A tryptophan on a strand of the target sits among the residues we want to bind, in a site that also offers two arginines and several acidic side chains. The target is a VRR-NUC domain-containing protein from Sphingobacterium.

Here is its sequence: MTEEQLQAKIFQYMWNYYPSTRRKFFHVANELPNDAEYVLSQVQRHVGSQRWFTILRESIRKRIGMFLSRRRASGIVPGIPDMILINSGRAFGFELKTEEGTVSPAQKEVHKTWSEDGTPVWVIRSLEEYLDVIVSIIGQPEIKKVS

And here is our starting minibinder, 94 residues long: QDRNAAVSVDGVEATVRAFNYNRDEPDKVKLWVEIIRDGVVRGVFVVEVKPGDTATVEVTYKGKTYEITVDLSNYDPKSIRLQPVKVLGVKEVN

The two are predicted to dock like this:
């Protein structure tokens, strides 16, 4: 299971079984979408390596680089946890990893900084782990499963 | 769950929960410490401690340092849950 798949499962579970956390549980987009490279690759498959497209592609890449630089300068911070819960005036962080994934140096620095400020961050590697932690933080699901 | 709170001489109360934030580092135990005065949470701290039957940590709240001792004998290190632990004592140190 990929990190993105785990994130989606966690978000959908919280949305479905803890409706009071809607709008209080969210992902911080710490990276901008990489859709531009996909789009450029699809166009290139149709037009090939024509000079006008090579020039356009580099112009587009340069503009995206400037946009990303501006976003970083205006508040994108490397290492912010994947998911944040705001509940009862407190914040909780959840860093999502595959079984093989490691916590990066930037993530470790953010986790340390948040901990010094009294905000815990968990490293979560499965839906089961998340469910165990979230019950310990905010209690049982608000919506009962039909068993 | 604040059943295990203890109060210092000057009326500062503490409650503590323990957890292991990363199952791949089972020897790293975190204490989530809440400092309470007049029934209100006044400060929240997360402090790493060594595993053992007890742990002692210091937190600083409004320029005063408090030493908090907790009983970890019932803490389950195999769980990453937030687990309440008994506070054995809270005292001001300077």
């Amino acid at each position: 299971m990929t990190e993105e798949q785990l994130q989606a499962k966690i978000f959908q579970y919280m949305w479905n079984y803890y409706p009071s956390t809607r709008r209080k549980f969210f992902h911080v987009a710490n990276e901008l979408p990489n859709d531009a490279e996909y789009v450029l690759s699809q166009v290139q498959r149709h037009v090939g390596s024509q000079r006008w497209f090579t020039i356009l592609r580099e112009s587009i890449r340069k503009r995206i680089g400037m946009f990303l630089s501006r976003r970083r300068a205006s508040g994108i911070v490397p290492g912010i946890p994947d998911m944040i819960l705001i509940n009862s005036g407190r914040a909780f962080g959840f860093e999502l990893k595959t079984e093989e994934g490691t916590v990066s140096p930037a993530q470790k620095e953010v986790h340390k900084t948040w901990s010094e400020d009294g905000t815990p961050v968990w490293v979560i590697r499965s839906l089961e782990e998340y469910l165990d932690v979230i019950v310990s933080i905010i209690g049982q699901p608000e919506i009962k499963k039909v068993s | 769950q604040d059943r295990n709170a203890a109060v210092s001489v000057d009326g500062v109360e503490a409650t503590v929960r323990a957890f292991n934030y990363n199952r791949d580092e089972p020897d790293k135990v975190k204490l989530w410490v809440e400092i309470i005065r007049d029934g209100v949470v006044r400060g929240v701290f997360v402090v790493e401690v060594k595993p053992g039957d007890t742990a002692t940590v210091e937190v600083t709240y409004k320029g005063k340092t408090y030493e908090i001792t907790v009983d970890l004998s019932n803490y389950d290190p195999k769980s990453i849950r937030l687990q309440p632990v008994k506070v054995l004592g809270v005292k001001e140190v300077n």

Every verdict on binding comes from a predicted score for the interface, and the structures, too, are computed rather than measured. Each mutant is built on the best binder so far, the incumbent, and compared with it. That target tryptophan is W122.

## Mutant 1: positions 19 and 24

We begin with F19→L and D24→L. The binder's F19, on its first strand, rests against target P120 and W122, while its loop residue D24 forms a salt bridge with target R125. Computed binding goes down, so we keep the starting design. The mutant cannot be placed reliably on the target, leaving no contacts to tell us which substitution hurts.

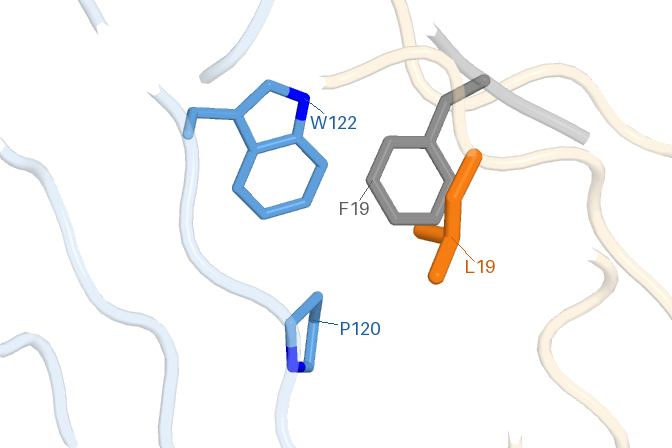
F19→L beside target P120 and W122, with the old side chain gray, the new one orange and target residues blue. The close-ups each come from a single predicted structure, whose polar contacts are dashed; a bond that most other predictions lack is treated as absent in the text.

## Mutant 2: positions 21 and 22

Next come Y21→P and N22→D. Both loop residues meet target V123, Y21 through a hydrogen bond between backbones and N22 through packing. Computed binding goes up sharply, and this becomes the incumbent. Both contacts survive, and D22 adds a salt bridge to target R125. That charge pairing plausibly helps, though we cannot separate it from the replacement of tyrosine.

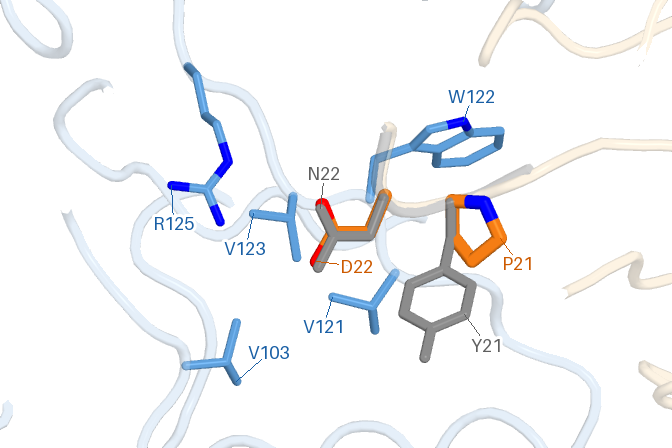
Y21→P and N22→D near target W122, V123 and R125.

## Mutant 3: positions 23 and 81

Now take two loop arginines, with R23→H and R81→N. R23 pairs with target E99 and E129 while lying against the like-charged R125; R81 pairs with target D132 and touches S136. By the score, this mutant is far inferior. No dependable pose emerges. Losing positive charges that face acidic residues is a likely cause, but either substitution could be responsible.

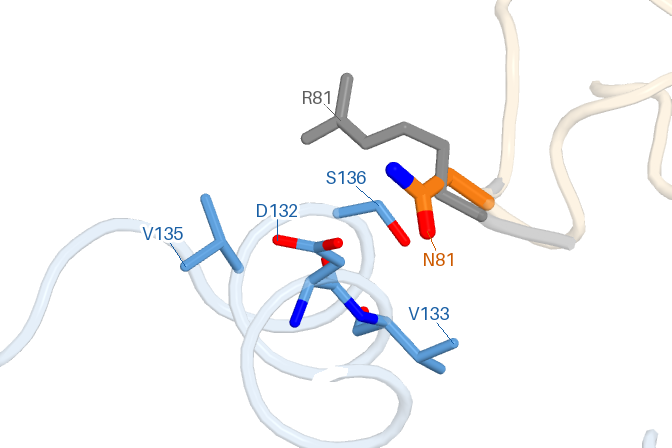
R81→N beside target D132, V133 and S136.

## Mutant 4: positions 34 and 81

E34→D shortens a second-strand side chain that pairs with target R90, and R81→G removes the one reaching target D132 and S136. Computed binding goes up, and both are carried forward. D34 keeps its salt bridge, G81 only grazes the target, and binder V46 gains a backbone hydrogen bond with target S115. The binder may be settling differently. The R81 bridge appears dispensable here, which casts suspicion on R23→H in the previous mutant.

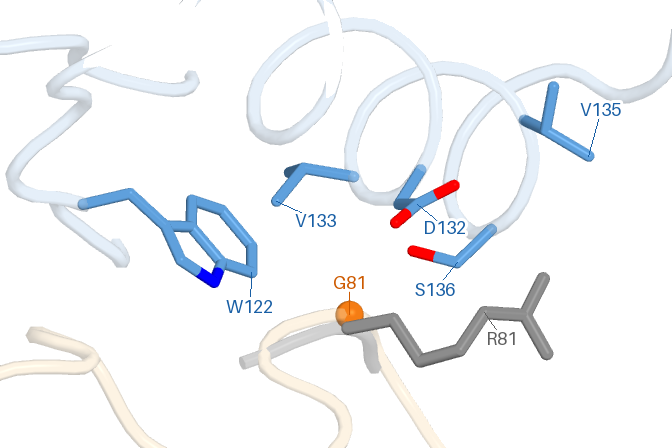
R81→G with target W122, D132, V133 and S136.

## Mutant 5: positions 19 and 45

Consider F19→T and F45→Q. F19 covers target P120 and W122, whereas F45, on the third strand, merely brushes target S115 and G118. Computed binding goes down steeply. T19 trades the packing for a hydrogen bond to W122, and Q45 makes no lasting contact. Binder P21 now touches W122, but D22 loses its bridge to target R125, D24 its packing there, and W32 its hydrogen bond to target G118. A small polar side chain probably cannot stand in for the ring at 19, though Q45 may share the blame.

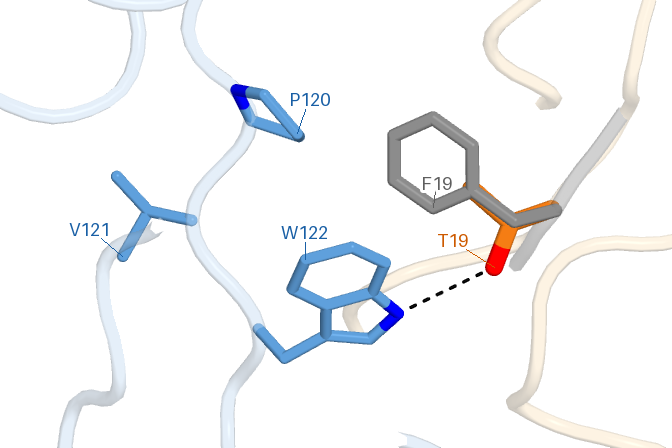
F19→T against target P120, V121 and W122.

## Mutant 6: position 80

Here is a single substitution, I80→T. This loop isoleucine lies against target W122, E129 and V133, and its backbone hydrogen-bonds to W122. Computed binding holds level, and the incumbent stays. Threonine keeps the backbone bond without the packing, suggesting that this side-chain contact adds little.

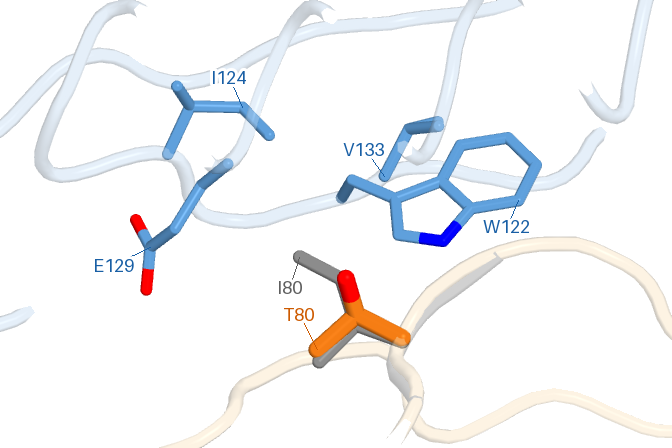
I80→T among target W122, I124, E129 and V133.

## Mutant 7: position 21

P21→A changes a residue whose backbone bonds to that of target V123. The mutant is superior by the score and takes over. Alanine keeps the same bond, while binder K30 loses a hydrogen bond to target S115. These contacts do not explain the gain.

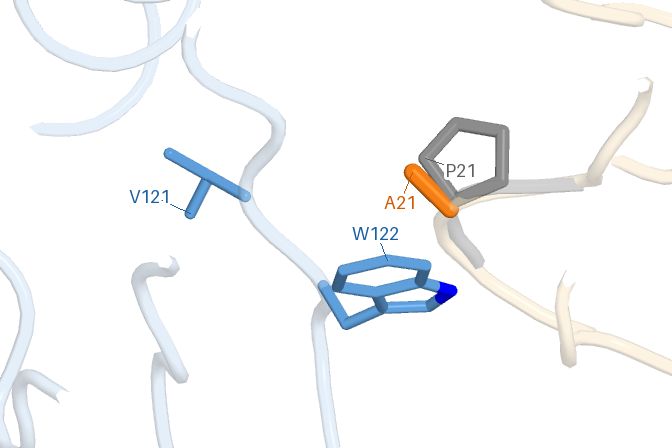
P21→A next to target V121 and W122.

## Mutant 8: position 19

What about F19→L alone, replacing the ring on target P120 and W122? Computed binding goes down a long way. Leucine still reaches W122 but no longer P120. Being hydrophobic is apparently not enough: the broad, flat phenyl ring seems suited to spanning both the proline and the tryptophan, as neither leucine nor threonine does.

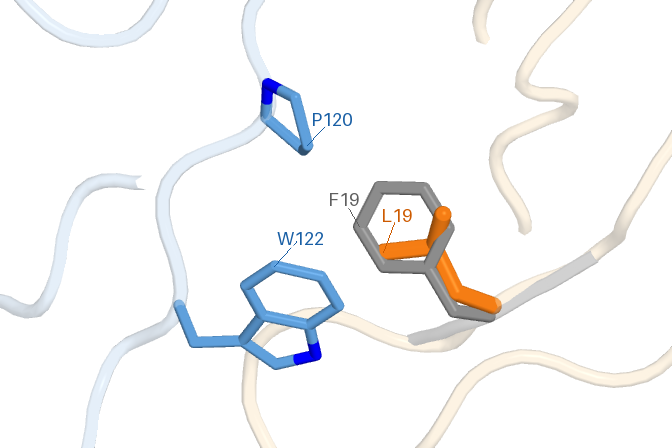
F19→L with target P120 and W122.

## Mutant 9: positions 20 and 46

Now we have N20→K and V46→I. N20, in a loop, hardly meets target W122; V46, on the third strand, bonds to the backbone of target S115 and sits against S115, G118 and P120. Computed binding goes up, giving us a new incumbent. The K20 backbone hydrogen-bonds to W122, and I46 extends its packing to target T119, though without the S115 bond. Binder S79 and I80 also gain hydrogen bonds to target D132. Fuller packing and the new bonds may both contribute, so neither substitution gets sole credit.

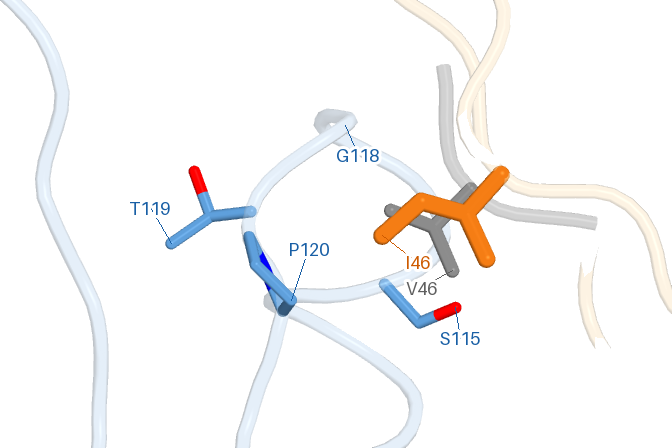
V46→I against target S115, G118, T119 and P120.

## Mutant 10: positions 2 and 70

D2→P and V70→A alter a loop and the fifth strand, at residues with no stable hold on the target. Computed binding is essentially unchanged, and neither is kept. The replacements make no steady contact either, which probably explains the indifference.

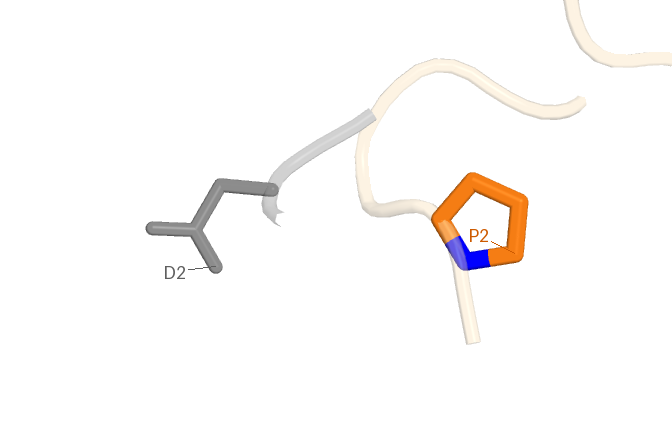
D2→P, with the old binder laid onto the new pose and no target residue near enough to draw.

## Mutant 11: positions 22 and 23

D22→R reverses a charge that pairs with target R125, beside V123, and R23→Q neutralizes the partner of target E99 and E129. The result is far inferior by the score, and the prediction settles on no trustworthy pose. Presumably R22 would repel R125, while glutamine cannot form salt bridges; we cannot apportion the damage.

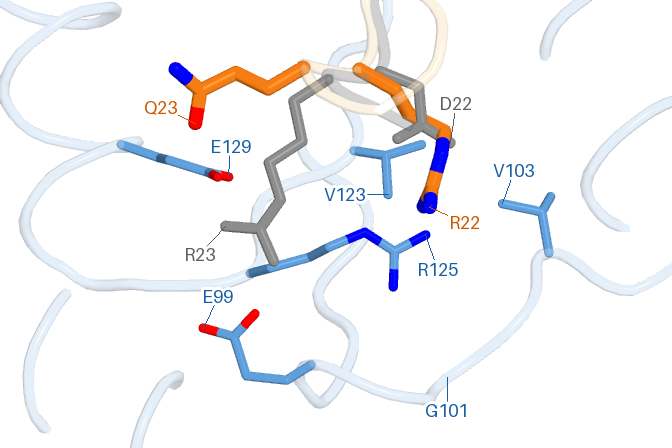
D22→R and R23→Q laid onto the earlier design's pose, near target E99, V123, R125 and E129.

## Mutant 12: positions 2 and 21

D2→P returns, this time with A21→P. D2 has no regular partner on the target, and A21 bonds to the backbone of target V123. The score shows a tie, so the incumbent stands. P2 remains free and P21 keeps the bond. Binder K30 regains its bond to target S115 as K20 loses its own to W122, perhaps an even trade. Alanine's earlier advantage may depend on the surrounding sequence.

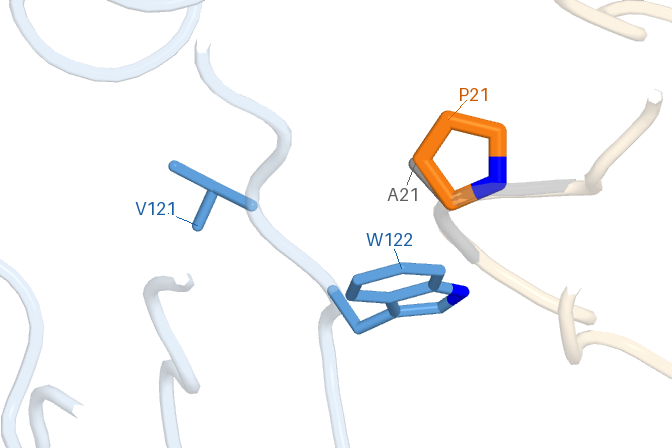
A21→P next to target V121 and W122.

## Mutant 13: positions 35 and 43

I35→V and G43→R fall on the second and third strands, where neither residue consistently touches the target. Computed binding stays about where it was, and we keep the incumbent. Even the long arginine finds no steady partner, so these positions seem to lie outside the interface.

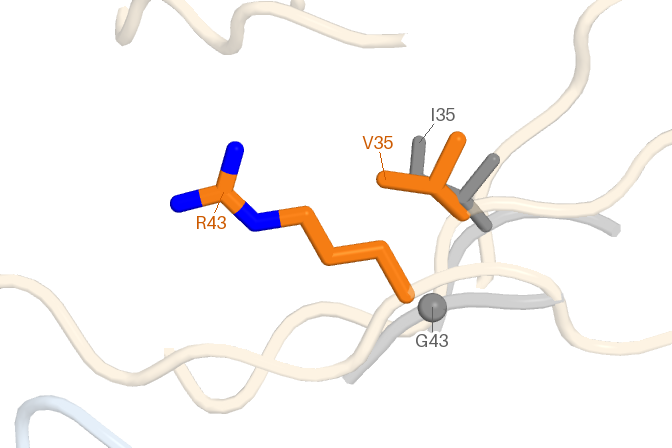
I35→V and G43→R, with no target residue close enough to show.

## Mutant 14: positions 44 and 81

Take V44→I with G81→R. V44 rests on target G118, and G81 skims target W122, D132, V133 and S136. The mutant is neither superior nor inferior by the score, and is set aside. I44 now also reaches target R90, and R81 recovers its packing and D132 salt bridge, but binder I80 loses its backbone bond to D132. One way of engaging that aspartate may simply replace another.

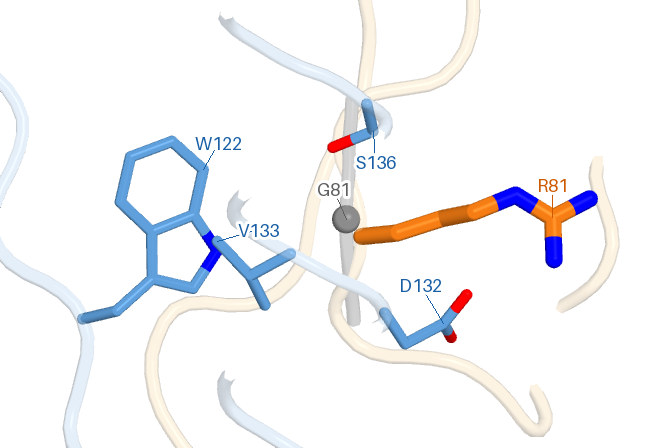
G81→R with target W122, D132, V133 and S136.

## Mutant 15: positions 24 and 41

D24→Q removes a charge paired with target R125, and V41→M lengthens a third-strand residue that scarcely reaches target R90. Computed binding shows no real change, and the incumbent remains. Q24 stays against R125 and hydrogen-bonds to it and to target E99. M41 leans on R90, and binder R17 no longer sits near that like charge. Together these changes may offset the lost bridge.

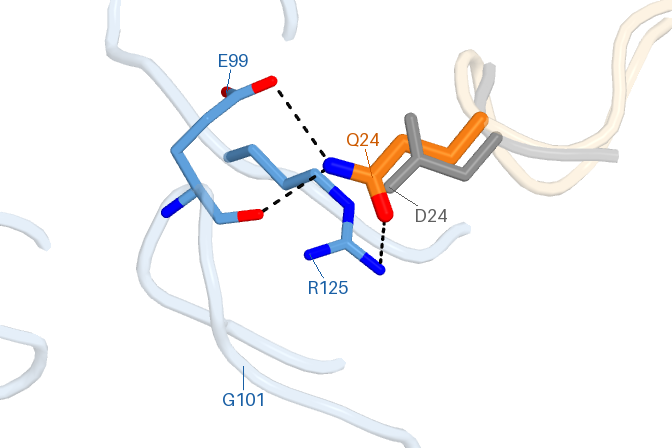
D24→Q near target E99, G101 and R125.

## What the predictions favor

The best design is mutant 9, far superior to the start by the score and with a confidently predicted interface. It carries N20→K, Y21→A, N22→D, E34→D, V46→I and R81→G.

Its sequence is: QDRNAAVSVDGVEATVRAFKADRDEPDKVKLWVDIIRDGVVRGVFIVEVKPGDTATVEVTYKGKTYEITVDLSNYDPKSIGLQPVKVLGVKEVN

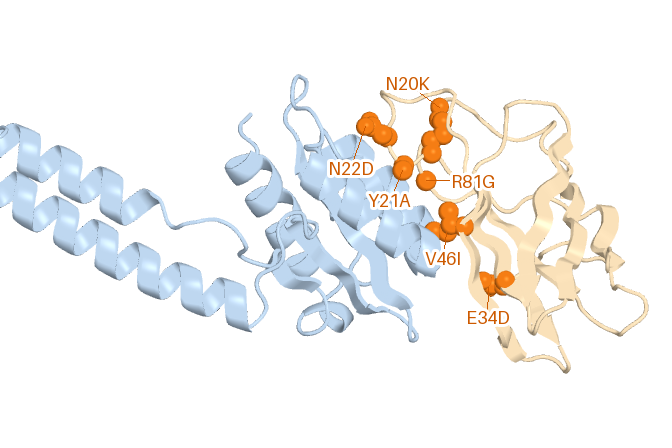
The final complex, with the target pale blue, the binder pale orange and side chains that differ from the start as orange spheres.

So what does this target want? The predictions favor phenylalanine at binder position 19, spanning target P120 and W122. Around it, they favor backbone hydrogen bonds from binder positions 20, 21 and 80 to target W122 and V123, with some freedom in the side chains at 21 and 80. The best model extends the hydrophobic contact with binder I46 over target S115 and G118 to P120, and with W32 and L82, which were never varied.

They also favor matched charges: an acid at binder position 22 for target R125, an arginine at 23 for target E99 and E129, and an acid at 34 for target R90, although this evidence comes from paired substitutions. Position 24 appears to accept a neutral hydrogen-bonding residue, and 81 can do without a side chain. What they disfavor is a smaller aliphatic or polar residue at 19, and reversing or removing the charges at 22 and 23.